The site on this actinomycete HtaA protein poses a mixed chemical problem. Exposed strands offer backbone hydrogen bonds, while the surface around them sets acidic and basic side chains among aromatic rings and small hydrophobic patches. An antibody Fv has to cover the nonpolar parts without stranding the polar groups beside them.

The target sequence is: MTETGDRDEYGTGLTWGLKRSFISYVSRLPDLRHAAVDGASIVRPSLLHFEFAEYANGVAKFKGDVRIAGHGNLLYVMITDPWVEFTAEGGVLSVIDIQYWPDRDRRLPLATLRGGAPELRAFLTEEGRAVFGDQYPAGIELDPVVIRLPDPA

The starting Fv is: VH: EVKLVESGGGLVQPGGSLKLSCATSGFNFDDHMMYWVRQNSEKRLEWVAFIYPDGDTTFYADIVKGRFTISRDNAKNTLYLQMSRLKSEDTAMYYCTRYTTLVPTENISLYQLTDWGQGTLVTVSA VL: DIQMTQTTSSLSASLGDRVTISCRASQDVSLFLNWYQQKPDGTVKLLIFYAKNLHSGVPSRFSGSGSGTDYSLTISNLEQEDIATYFCQQDFLVGWTFGGGTKLEIL

The predicted pose of the binder on its target:
């Protein structure tokens, strides 16, 4: 099974499976609900895709709104408009910070990225722990992020 | 045909207790998460408690926590709400509801309160 | 908590009319908004979920619209059976809540 190869099949954008153990946990909830809208899609149960929006000043911006919830919305994960700021070591993945919703200008650095496109290893930040309900320690490796930018035409 | 029939409501003094029942039919009760929702005298609807199919995982609104206990008997297809230390603000029509999956698109899988009973009235009055 | 406001508590209309019932959220609920119908006998049914999707068995004369903080339920070609109170409900974040309801009466 070549999950990385499958991620490359979804075209331009950002493809990400979050964390396999997290997906496994929520998929067993009898009230799991999810939505992927506004440029996001769930291409299979463990894999999200976010459409490319813009690249400027070293930042690749993707769009889409993913919600994953259970326990009557007491467990609530929001991954909205992921951006990747590229760095010498790889990058920083940020998302809109749910704490300040509906303010779309407040962003949360969710994960640090290591390596080079198209596939970057992702590591949870201290700030990002809350996005997964504080279930994981900072520094834990998440599923890799696959980034495919459009050709300059 | 899905049917939800609540019973056990009535008039009770503050500090009293009641046990509500909801008899269900027309679906596989064992597979569904169930809610109690109430409508107060101002016609406002609010959730009270819900329970997972396993019968062991339960959740409560803050205003009823410690006073109410939701339970289910999957062999009898029946949902219960044990209410204790009742207060005047607990006066409401209590509804049993089924929480089911709705899938409007490939990217969206939601759970909603799709089926409601007719309710049972609880009046807490001195 | 997200407050749901239905400013119109009661509305009268004639058979065959088009009726629009409004609902406002205290913050953007991103289409996570549902509509319920409560008949005079107290029976409650889900009509619309995720702002715009008709629940199974709901007549096509019902439709939902809106985004952000402002949502509407529209009933075209009003029928006698549509006498009811209509509630909006958000399920966006923790602690989903209902609006106060709009009672629809037929003249």
């Amino acid at each position: 099974m070549t999950e990385t190869g499958d991620r490359d099949e979804y075209g331009t954008g950002l493809t990400w499976g979050l964390k396999r153990s997290f997906i496994s946990y929520v998929s067993r909830l009898p009230d799991l609900r999810h939505a992927a809208v506004d440029g996001a899609s769930i291409v299979r149960p463990s894999l999200l895709h976010f459409e490319f929006a813009e690249y400027a000043n070293g930042v690749a911006k993707f769009k889409g709104d993913v919600r994953i919830a259970g326990h009557g919305n007491l467990l609530y994960v929001m991954i909205t408009d992921p951006w990747v700021e590229f760095t010498a070591e790889g990058g920083v993945l940020s998302v809109i910070d749910i704490q300040y919703w509906p303010d779309r200008d407040r962003r949360l650095p969710l994960a640090t990225l290591r390596g080079g496109a198209p596939e970057l290893r992702a590591f949870l930040t201290e700030e990002g722990r809350a996005v997964f309900g504080d279930q994981y320690p900072a520094g834990i490796e998440l599923d890799p992020v696959v980034i495919r930018l459009p050709d300059p035409a | 045909e899905v049917k939800l029939v609540e019973s056990g409501g009535g008039l009770v003094q503050p500090g009293g207790s009641l046990k509500l029942s909801c008899a269900t039919s027309g679906f596989n009760f064992d597979d569904h998460m169930m809610y109690w929702v109430r409508q107060n005298s101002e016609k406002r609807l609010e959730w009270v408690a819900f329970i997972y199919p396993d019968g062991d995982t339960t959740f409560y609104a803050d205003i009823v926590k410690g006073r109410f206990t939701i339970s289910r008997d999957n062999a009898k297809n029946t949902l219960y709400l044990q209410m204790s230390r009742l207060k005047s603000e607990d006066t409401a029509m209590y509804y049993c509801t089924r929480y089911t999956t709705l899938v409007p698109t490939e990217n969206i899988s939601l759970y909603q309160l799709t089926d409601w009973g007719q309710g049972t009235l609880v009046t807490v009055s001195a | 908590d997200i407050q749901m406001t239905q400013t119109t508590s009661s509305l009268s209309a004639s058979l065959g009319d088009r009726v629009t019932i409004s609902c406002r959220a205290s913050q953007d609920v991103s289409l996570f908004l549902n509509w319920y119908q409560q008949k005079p006998d107290g029976t409650v049914k889900l009509l619309i979920f995720y702002a715009k999707n008709l629940h199974s068995g709901v007549p096509s004369r019902f439709s939902g619209s809106g985004s952000g903080t402002d949502y509407s339920l529209t009933i075209s070609n009003l029928e006698q059976e549509d006498i009811a109170t209509y509630f909006c409900q958000q399920d966006f974040l923790v602690g989903w809540t209902f609006g106060g309801g709009t009672k629809l009466e037929i003249l």

All structures and rankings here are model predictions, and none comes from an experiment. Numbering runs sequentially along each chain. Binder residues are marked heavy or light, and unmarked residues belong to the target. Each candidate is compared with the parent, the best design up to that point.

The first candidate combines heavy F59Y in CDR-H2 with light S30Q in CDR-L1, and it ranks lower than the parent. Heavy Tyr59 keeps the phenylalanine's contacts with His71 and Leu74 and adds a hydrogen bond to His71. Light Gln30 preserves the serine's hydrogen bond to Arg67 and also lies against Arg67 and Trp101. These added contacts do not explain the decline.

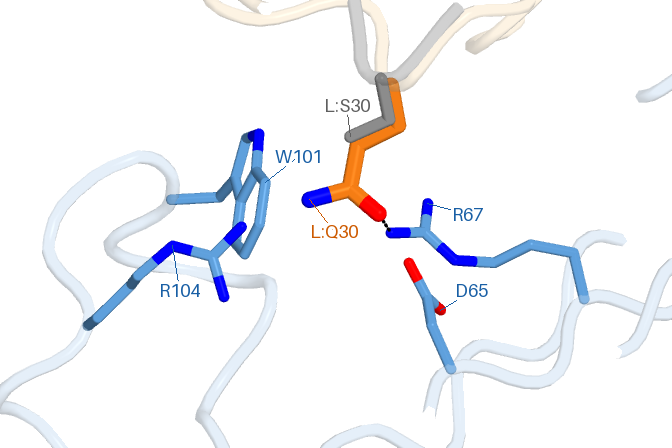
Light S30Q near Asp65, Arg67, Trp101 and Arg104, with the old side chain gray, the new one orange and target residues blue. In every panel, a dashed line is a polar contact in that particular model; some don't hold up in repeat predictions, and the text doesn't count them.

Heavy Y52Q in CDR-H2 with heavy S109E in CDR-H3 ranks far lower. The model cannot place this candidate reliably. In the parent, heavy Tyr52 rests against Pro30, Asp31 and His71 and hydrogen-bonds to the latter two, while heavy Ser109 pairs backbones with His34. Glutamine probably cannot replace the ring's broad surface, though the new glutamate may contribute too.

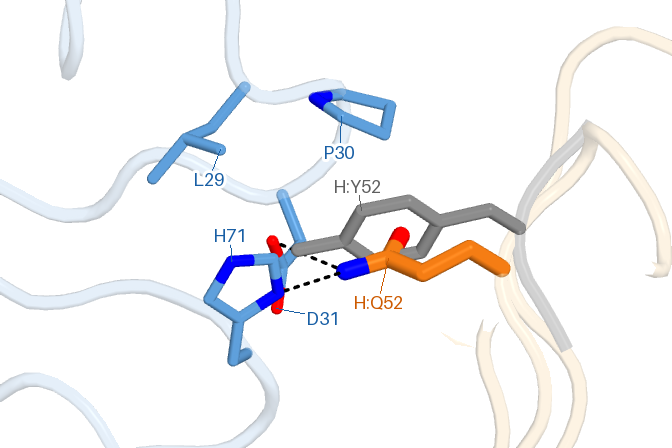
Heavy Y52Q with the target's Leu29, Pro30, Asp31 and His71.

With heavy N107Q in CDR-H3, the ranking is essentially unchanged, and the parent stays. The longer amide retains the backbone pairing with Ala36, the contact with Ser41 and the hydrogen bond to the backbone of Ile42. It loses some packing against Ala36, while heavy Phe50 picks up Leu74. Either amide seems able to serve this strand edge.

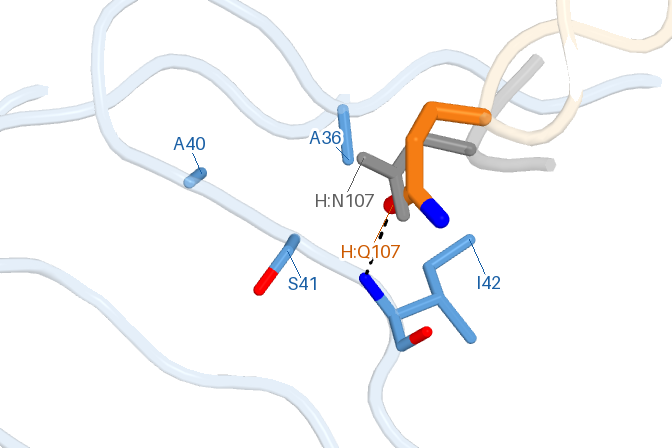
Heavy N107Q beside Ala36, Ala40, Ser41 and Ile42.

Heavy M33E, a single change in CDR-H1, drops the candidate far lower. No dependable binding mode emerges. The methionine lies against Asp31, so glutamate would bring one carboxylate up to another. Charge repulsion and the cost of burying an acid are the likely causes.

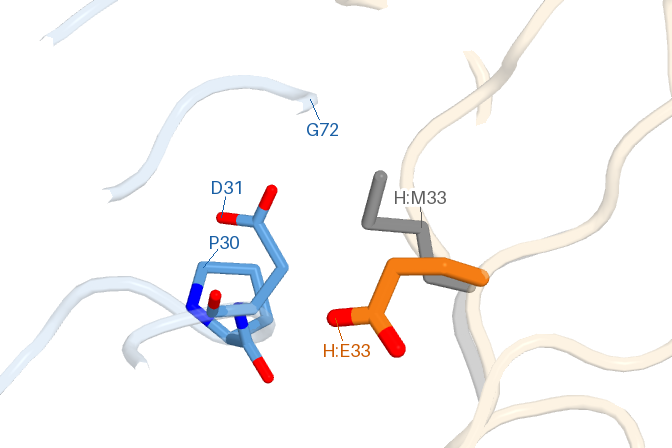
Heavy M33E near Pro30, Asp31 and Gly72.

A candidate carrying heavy Y52K and light Y50G also ranks far lower. Its placement on the target is uncertain. Lysine could in principle pair with Asp31, but it lacks the flat ring that heavy Tyr52 lays across the Pro30 loop. Light Tyr50, in CDR-L2, only grazes Val37, which makes the heavy change the stronger suspect, although glycine could also loosen the light loop.

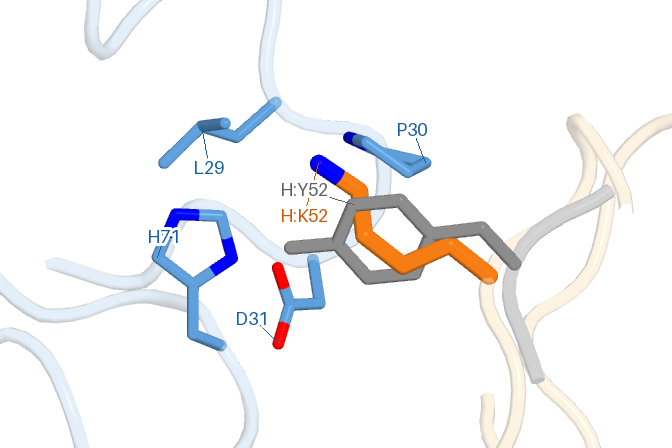
Heavy Y52K, overlaid on the parent's pose, with Leu29, Pro30, Asp31 and His71.

Pairing heavy L110F in CDR-H3 with light F92L in CDR-L3 gives a lower rank. Heavy Phe110 settles against Arg33, which the leucine only brushed. Light Leu92 keeps its backbone hydrogen bond to Tyr76 but gives up the phenylalanine's contacts with Arg67 and Trp101. An aromatic face suits both guanidinium and indole groups, so its removal plausibly outweighs the new contact.

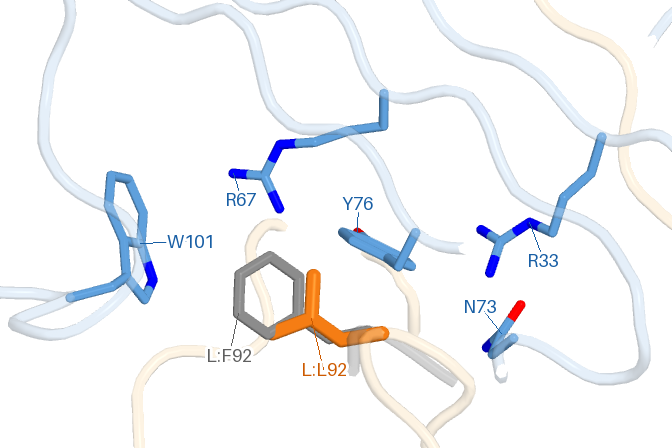
Light F92L among Arg33, Arg67, Asn73, Tyr76 and Trp101.

Light S30L together with light W96R in CDR-L3 ranks lower. Light Leu30 trades the serine's hydrogen bond to Arg67 for nonpolar contact with Trp101. Light residue 96 only skims Gly72 and Asn73, before and after. The lost bond may matter, but so may replacing a tryptophan that could support the loop or the pairing of the chains.

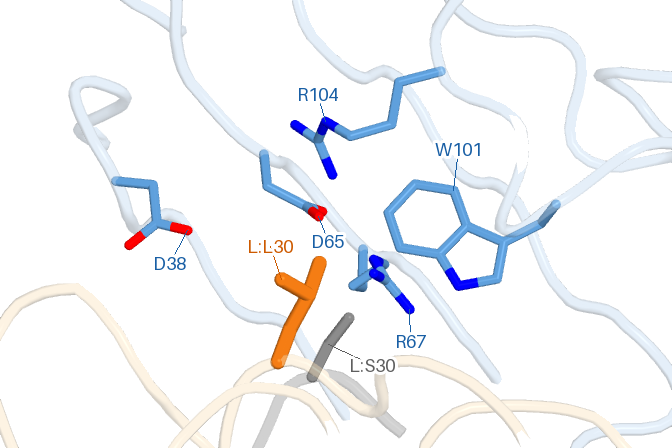
Light S30L with Asp38, Asp65, Arg67, Trp101 and Arg104.

Heavy P53W in CDR-H2 plus light F92K falls far lower. The model finds no convincing complex. Tryptophan is much bulkier than the proline that sits against Pro30, and lysine would put a positive charge where light Phe92 meets Arg67. Crowding and repulsion are both plausible, and this candidate cannot separate them.

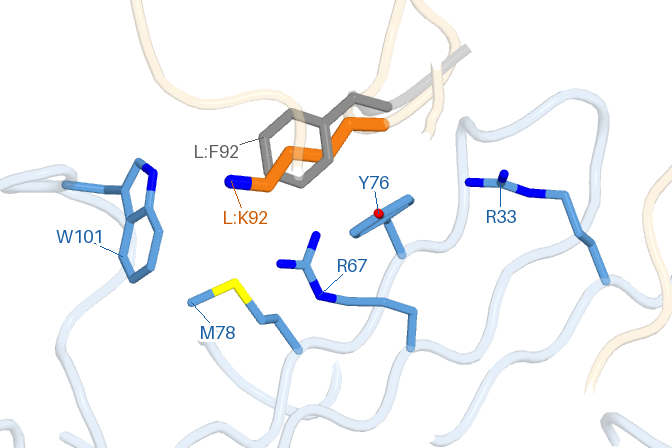
Light F92K near Arg33, Arg67, Tyr76, Met78 and Trp101.

The candidate with heavy Y99F, heavy N107P and light F32S ranks far lower. It has no trustworthy pose from which to read contacts. Heavy Tyr99, a CDR-H3 neighbor of Asp31, loses its hydroxyl. Proline removes the backbone NH and side-chain amide of heavy Asn107, which could disrupt pairing at Ala36. Serine strips away the CDR-L1 ring that covers Arg33, Ala35 and Arg67. Any of these could contribute.

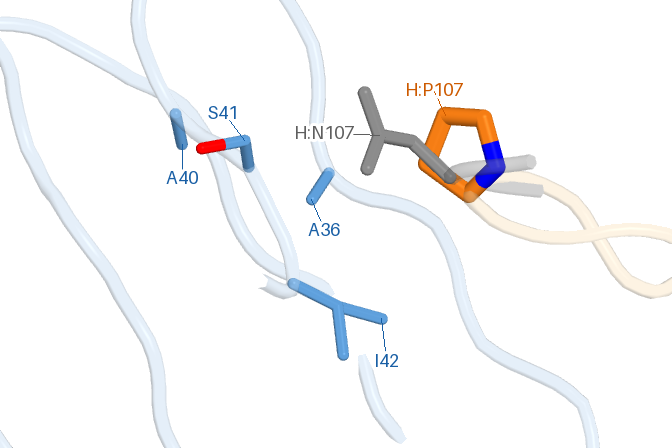
Heavy N107P beside Ala36, Ala40, Ser41 and Ile42.

Combining heavy P53G, light D28Y and light F32E yields a far lower rank. Light Glu32 forms salt bridges with Arg33 and Arg67 and a hydrogen bond to Tyr76, but these replace the ring's packing. Light Tyr28, in CDR-L1, touches Trp101 and Pro102 without the earlier backbone hydrogen bond to Trp101, and heavy Gly53 lets go of Pro30. The new charge pairs apparently fail to repay these losses and the cost of removing water from the charges.

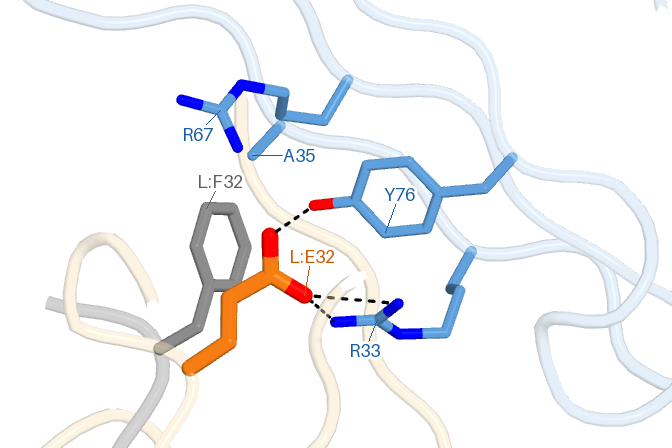
Light F32E with Arg33, Ala35, Arg67 and Tyr76.

Heavy N107Y with light F92L ranks lower. Heavy Tyr107 still pairs backbones with Ala36 and touches Ser41 and Ile42, but the amide's hydrogen bond to the Ile42 backbone is gone. Light Leu92 makes only glancing contact with Arg67, Asn73 and Tyr76. This leucine has now appeared in two lower-ranking candidates, which casts suspicion on it without isolating it.

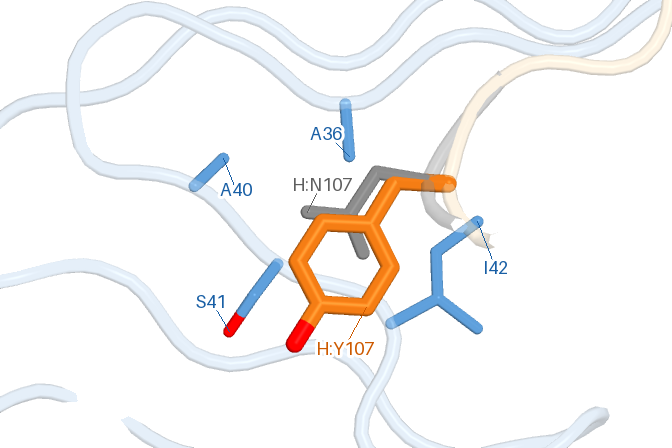
Heavy N107Y near Ala36, Ala40, Ser41 and Ile42.

Heavy S109R with light L93M in CDR-L3 ranks higher, and this candidate becomes the parent. Heavy Arg109 keeps the backbone pairing and side-chain contact with His34 and adds a hydrogen bond to the backbone of Leu32. Light Met93 reaches Ile98, whereas the leucine rested on Tyr76. Both side chains are long and flexible, and their reach may help, though the credit cannot be divided.

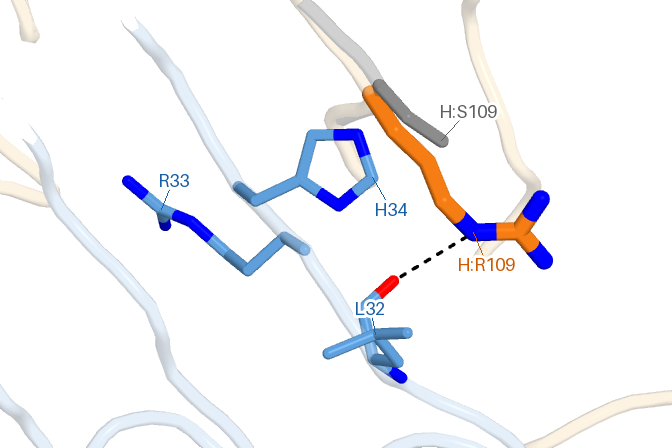
Heavy S109R alongside Leu32, Arg33 and His34.

Against this new parent, heavy R109W with light D91N in CDR-L3 ranks far lower. Heavy Trp109 holds on to His34 but loses the bond to Leu32. Light Asn91 keeps its backbone hydrogen bond to Arg33 while losing the one to Asn73 and the salt bridge with Arg33. Heavy Leu110 gains contact with that arginine, but leaving its charge without the acidic partner is probably costly.

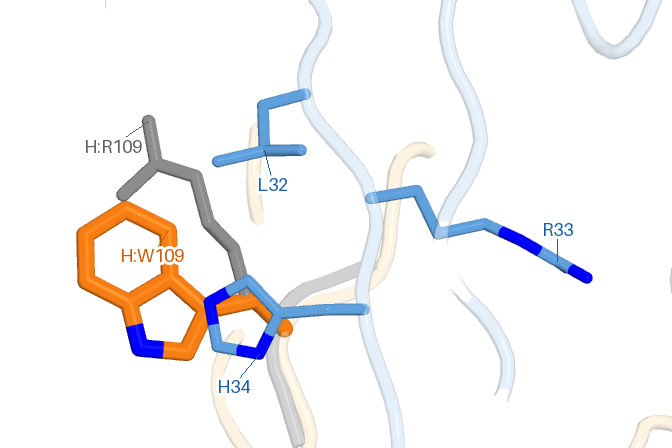
Heavy R109W with Leu32, Arg33 and His34.

Light V94G in CDR-L3 leaves the ranking about level and is not carried forward. The valine's contacts with Asn73 and Leu74 give way to a faint touch on Gly72 and Asn73, while light Met93 gains Tyr76. Either the valine contributes little or its neighbor compensates.

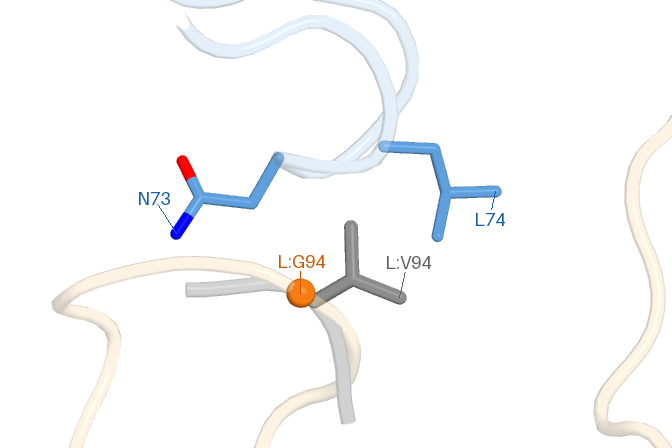
Light V94G next to Asn73 and Leu74.

Heavy P53N, heavy T57K and heavy Y111Q together rank far higher, and all three pass into the parent. In CDR-H3, heavy Tyr111 lay along Pro30, Asp31 and Leu32 and hydrogen-bonded to the Pro30 backbone. Heavy Gln111 instead contacts Asp31 and Arg33 and bonds to the Leu32 backbone. In CDR-H2, heavy Asn53 only brushes Pro30, and heavy Lys57 reaches His71, where the threonine had no lasting contact.

The neighbors adjust as well. Heavy Met33 gains Pro30, heavy Phe50 gains Asp31, heavy Phe50 and heavy Tyr52 stop packing against His71, and light Met93 adds Tyr76. The slimmer glutamine may let the Pro30 loop seat more closely, but the improvement belongs to the set.

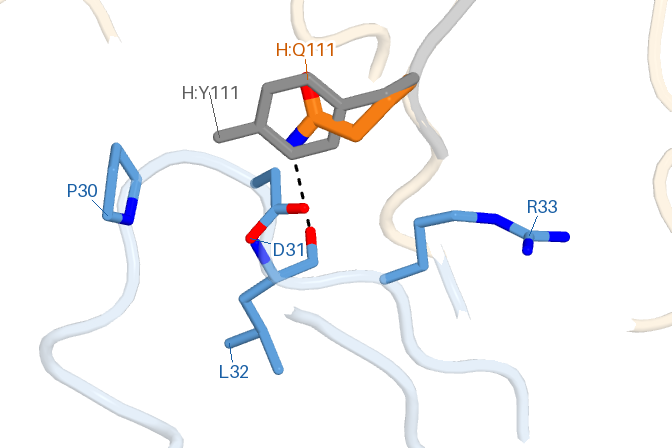
Heavy Y111Q with Pro30, Asp31, Leu32 and Arg33.

Light F32Y ranks neither clearly higher nor lower, so the parent keeps phenylalanine. Both rings lie against Arg33 and Arg67. The hydroxyl finds no new partner, suggesting that the ring does the work here.

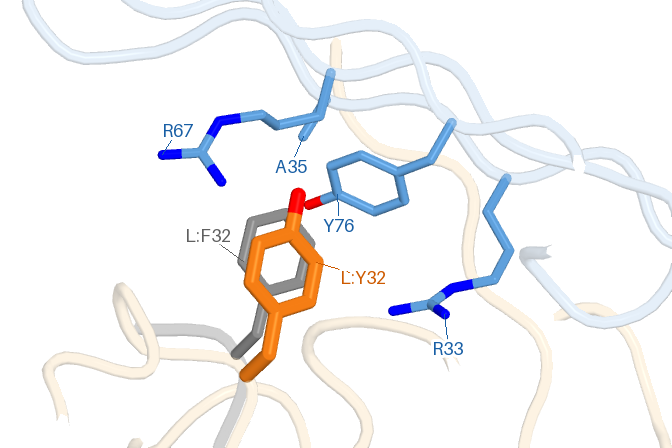
Light F32Y beside Arg33, Ala35, Arg67 and Tyr76.

Light L31R in CDR-L1 ranks higher and is kept. The leucine had no persistent target contact, whereas light Arg31 forms a salt bridge with Asp38. Light Phe92 also gains contact with Tyr76 and a backbone hydrogen bond to Arg33, while heavy Tyr52 loses its bond to His71 and heavy Arg109 its bond to Leu32. The change is isolated, and the likeliest reason for the gain is a new charge pair at a previously unused position.

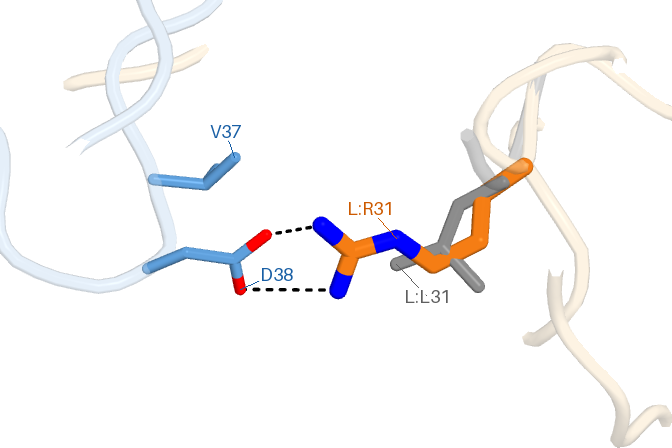
Light L31R near Val37 and Asp38.

This candidate is the best overall. It carries heavy P53N, T57K, S109R and Y111Q with light L31R and L93M, ranks far higher than the start, and has a confidently predicted interface.

Its sequence is: VH: EVKLVESGGGLVQPGGSLKLSCATSGFNFDDHMMYWVRQNSEKRLEWVAFIYNDGDKTFYADIVKGRFTISRDNAKNTLYLQMSRLKSEDTAMYYCTRYTTLVPTENIRLQQLTDWGQGTLVTVSA VL: DIQMTQTTSSLSASLGDRVTISCRASQDVSRFLNWYQQKPDGTVKLLIFYAKNLHSGVPSRFSGSGSGTDYSLTISNLEQEDIATYFCQQDFMVGWTFGGGTKLEIL

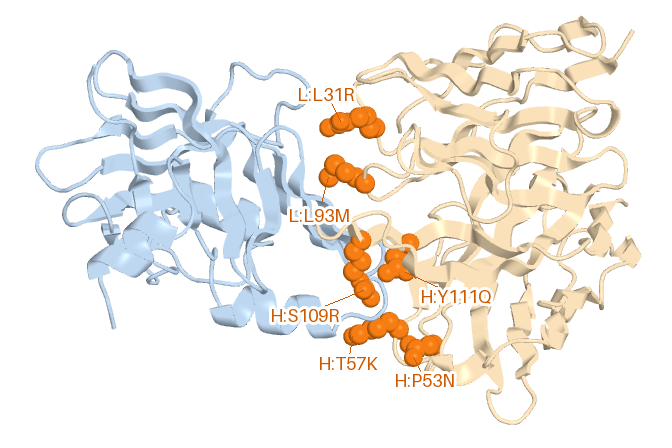
The final complex, with the target pale blue, the binder pale orange and side chains that differ from the start shown as orange spheres.

The predictions favor a binder whose CDR-H3 runs along the target's strand, pairing backbones at His34 and Ala36. They support an amide at heavy 107, a hydrophobic heavy Ile108 over Ala35 and Val37, and heavy Arg109 and Gln111 near Leu32, although those last two arrive only alongside other changes. Around Pro30 and Asp31 they favor uncharged cover from heavy Met33, Phe50 and Tyr52, with heavy Phe59 on His71 and Leu74.

For the light chain, the models prefer an acid at 91 facing Arg33, a base at 31 facing Asp38, and a small hydrogen-bonding residue at 30 beside Arg67. Aromatic rings at light 32 and 92 cover Arg67, Tyr76 and Trp101, and light Met93 extends the nonpolar contact to Ile98. Light 94 tolerates losing its side chain.

The clearest thing to avoid is an acid at heavy 33, next to Asp31. Combined changes also argue against removing the rings at heavy 52, light 32 or light 92, neutralizing light 91, or putting proline at heavy 107. Extra hydrogen bonds and salt bridges do not by themselves raise a design's rank, and the predictions look best when the strand pairing and these aromatic contacts stay in place.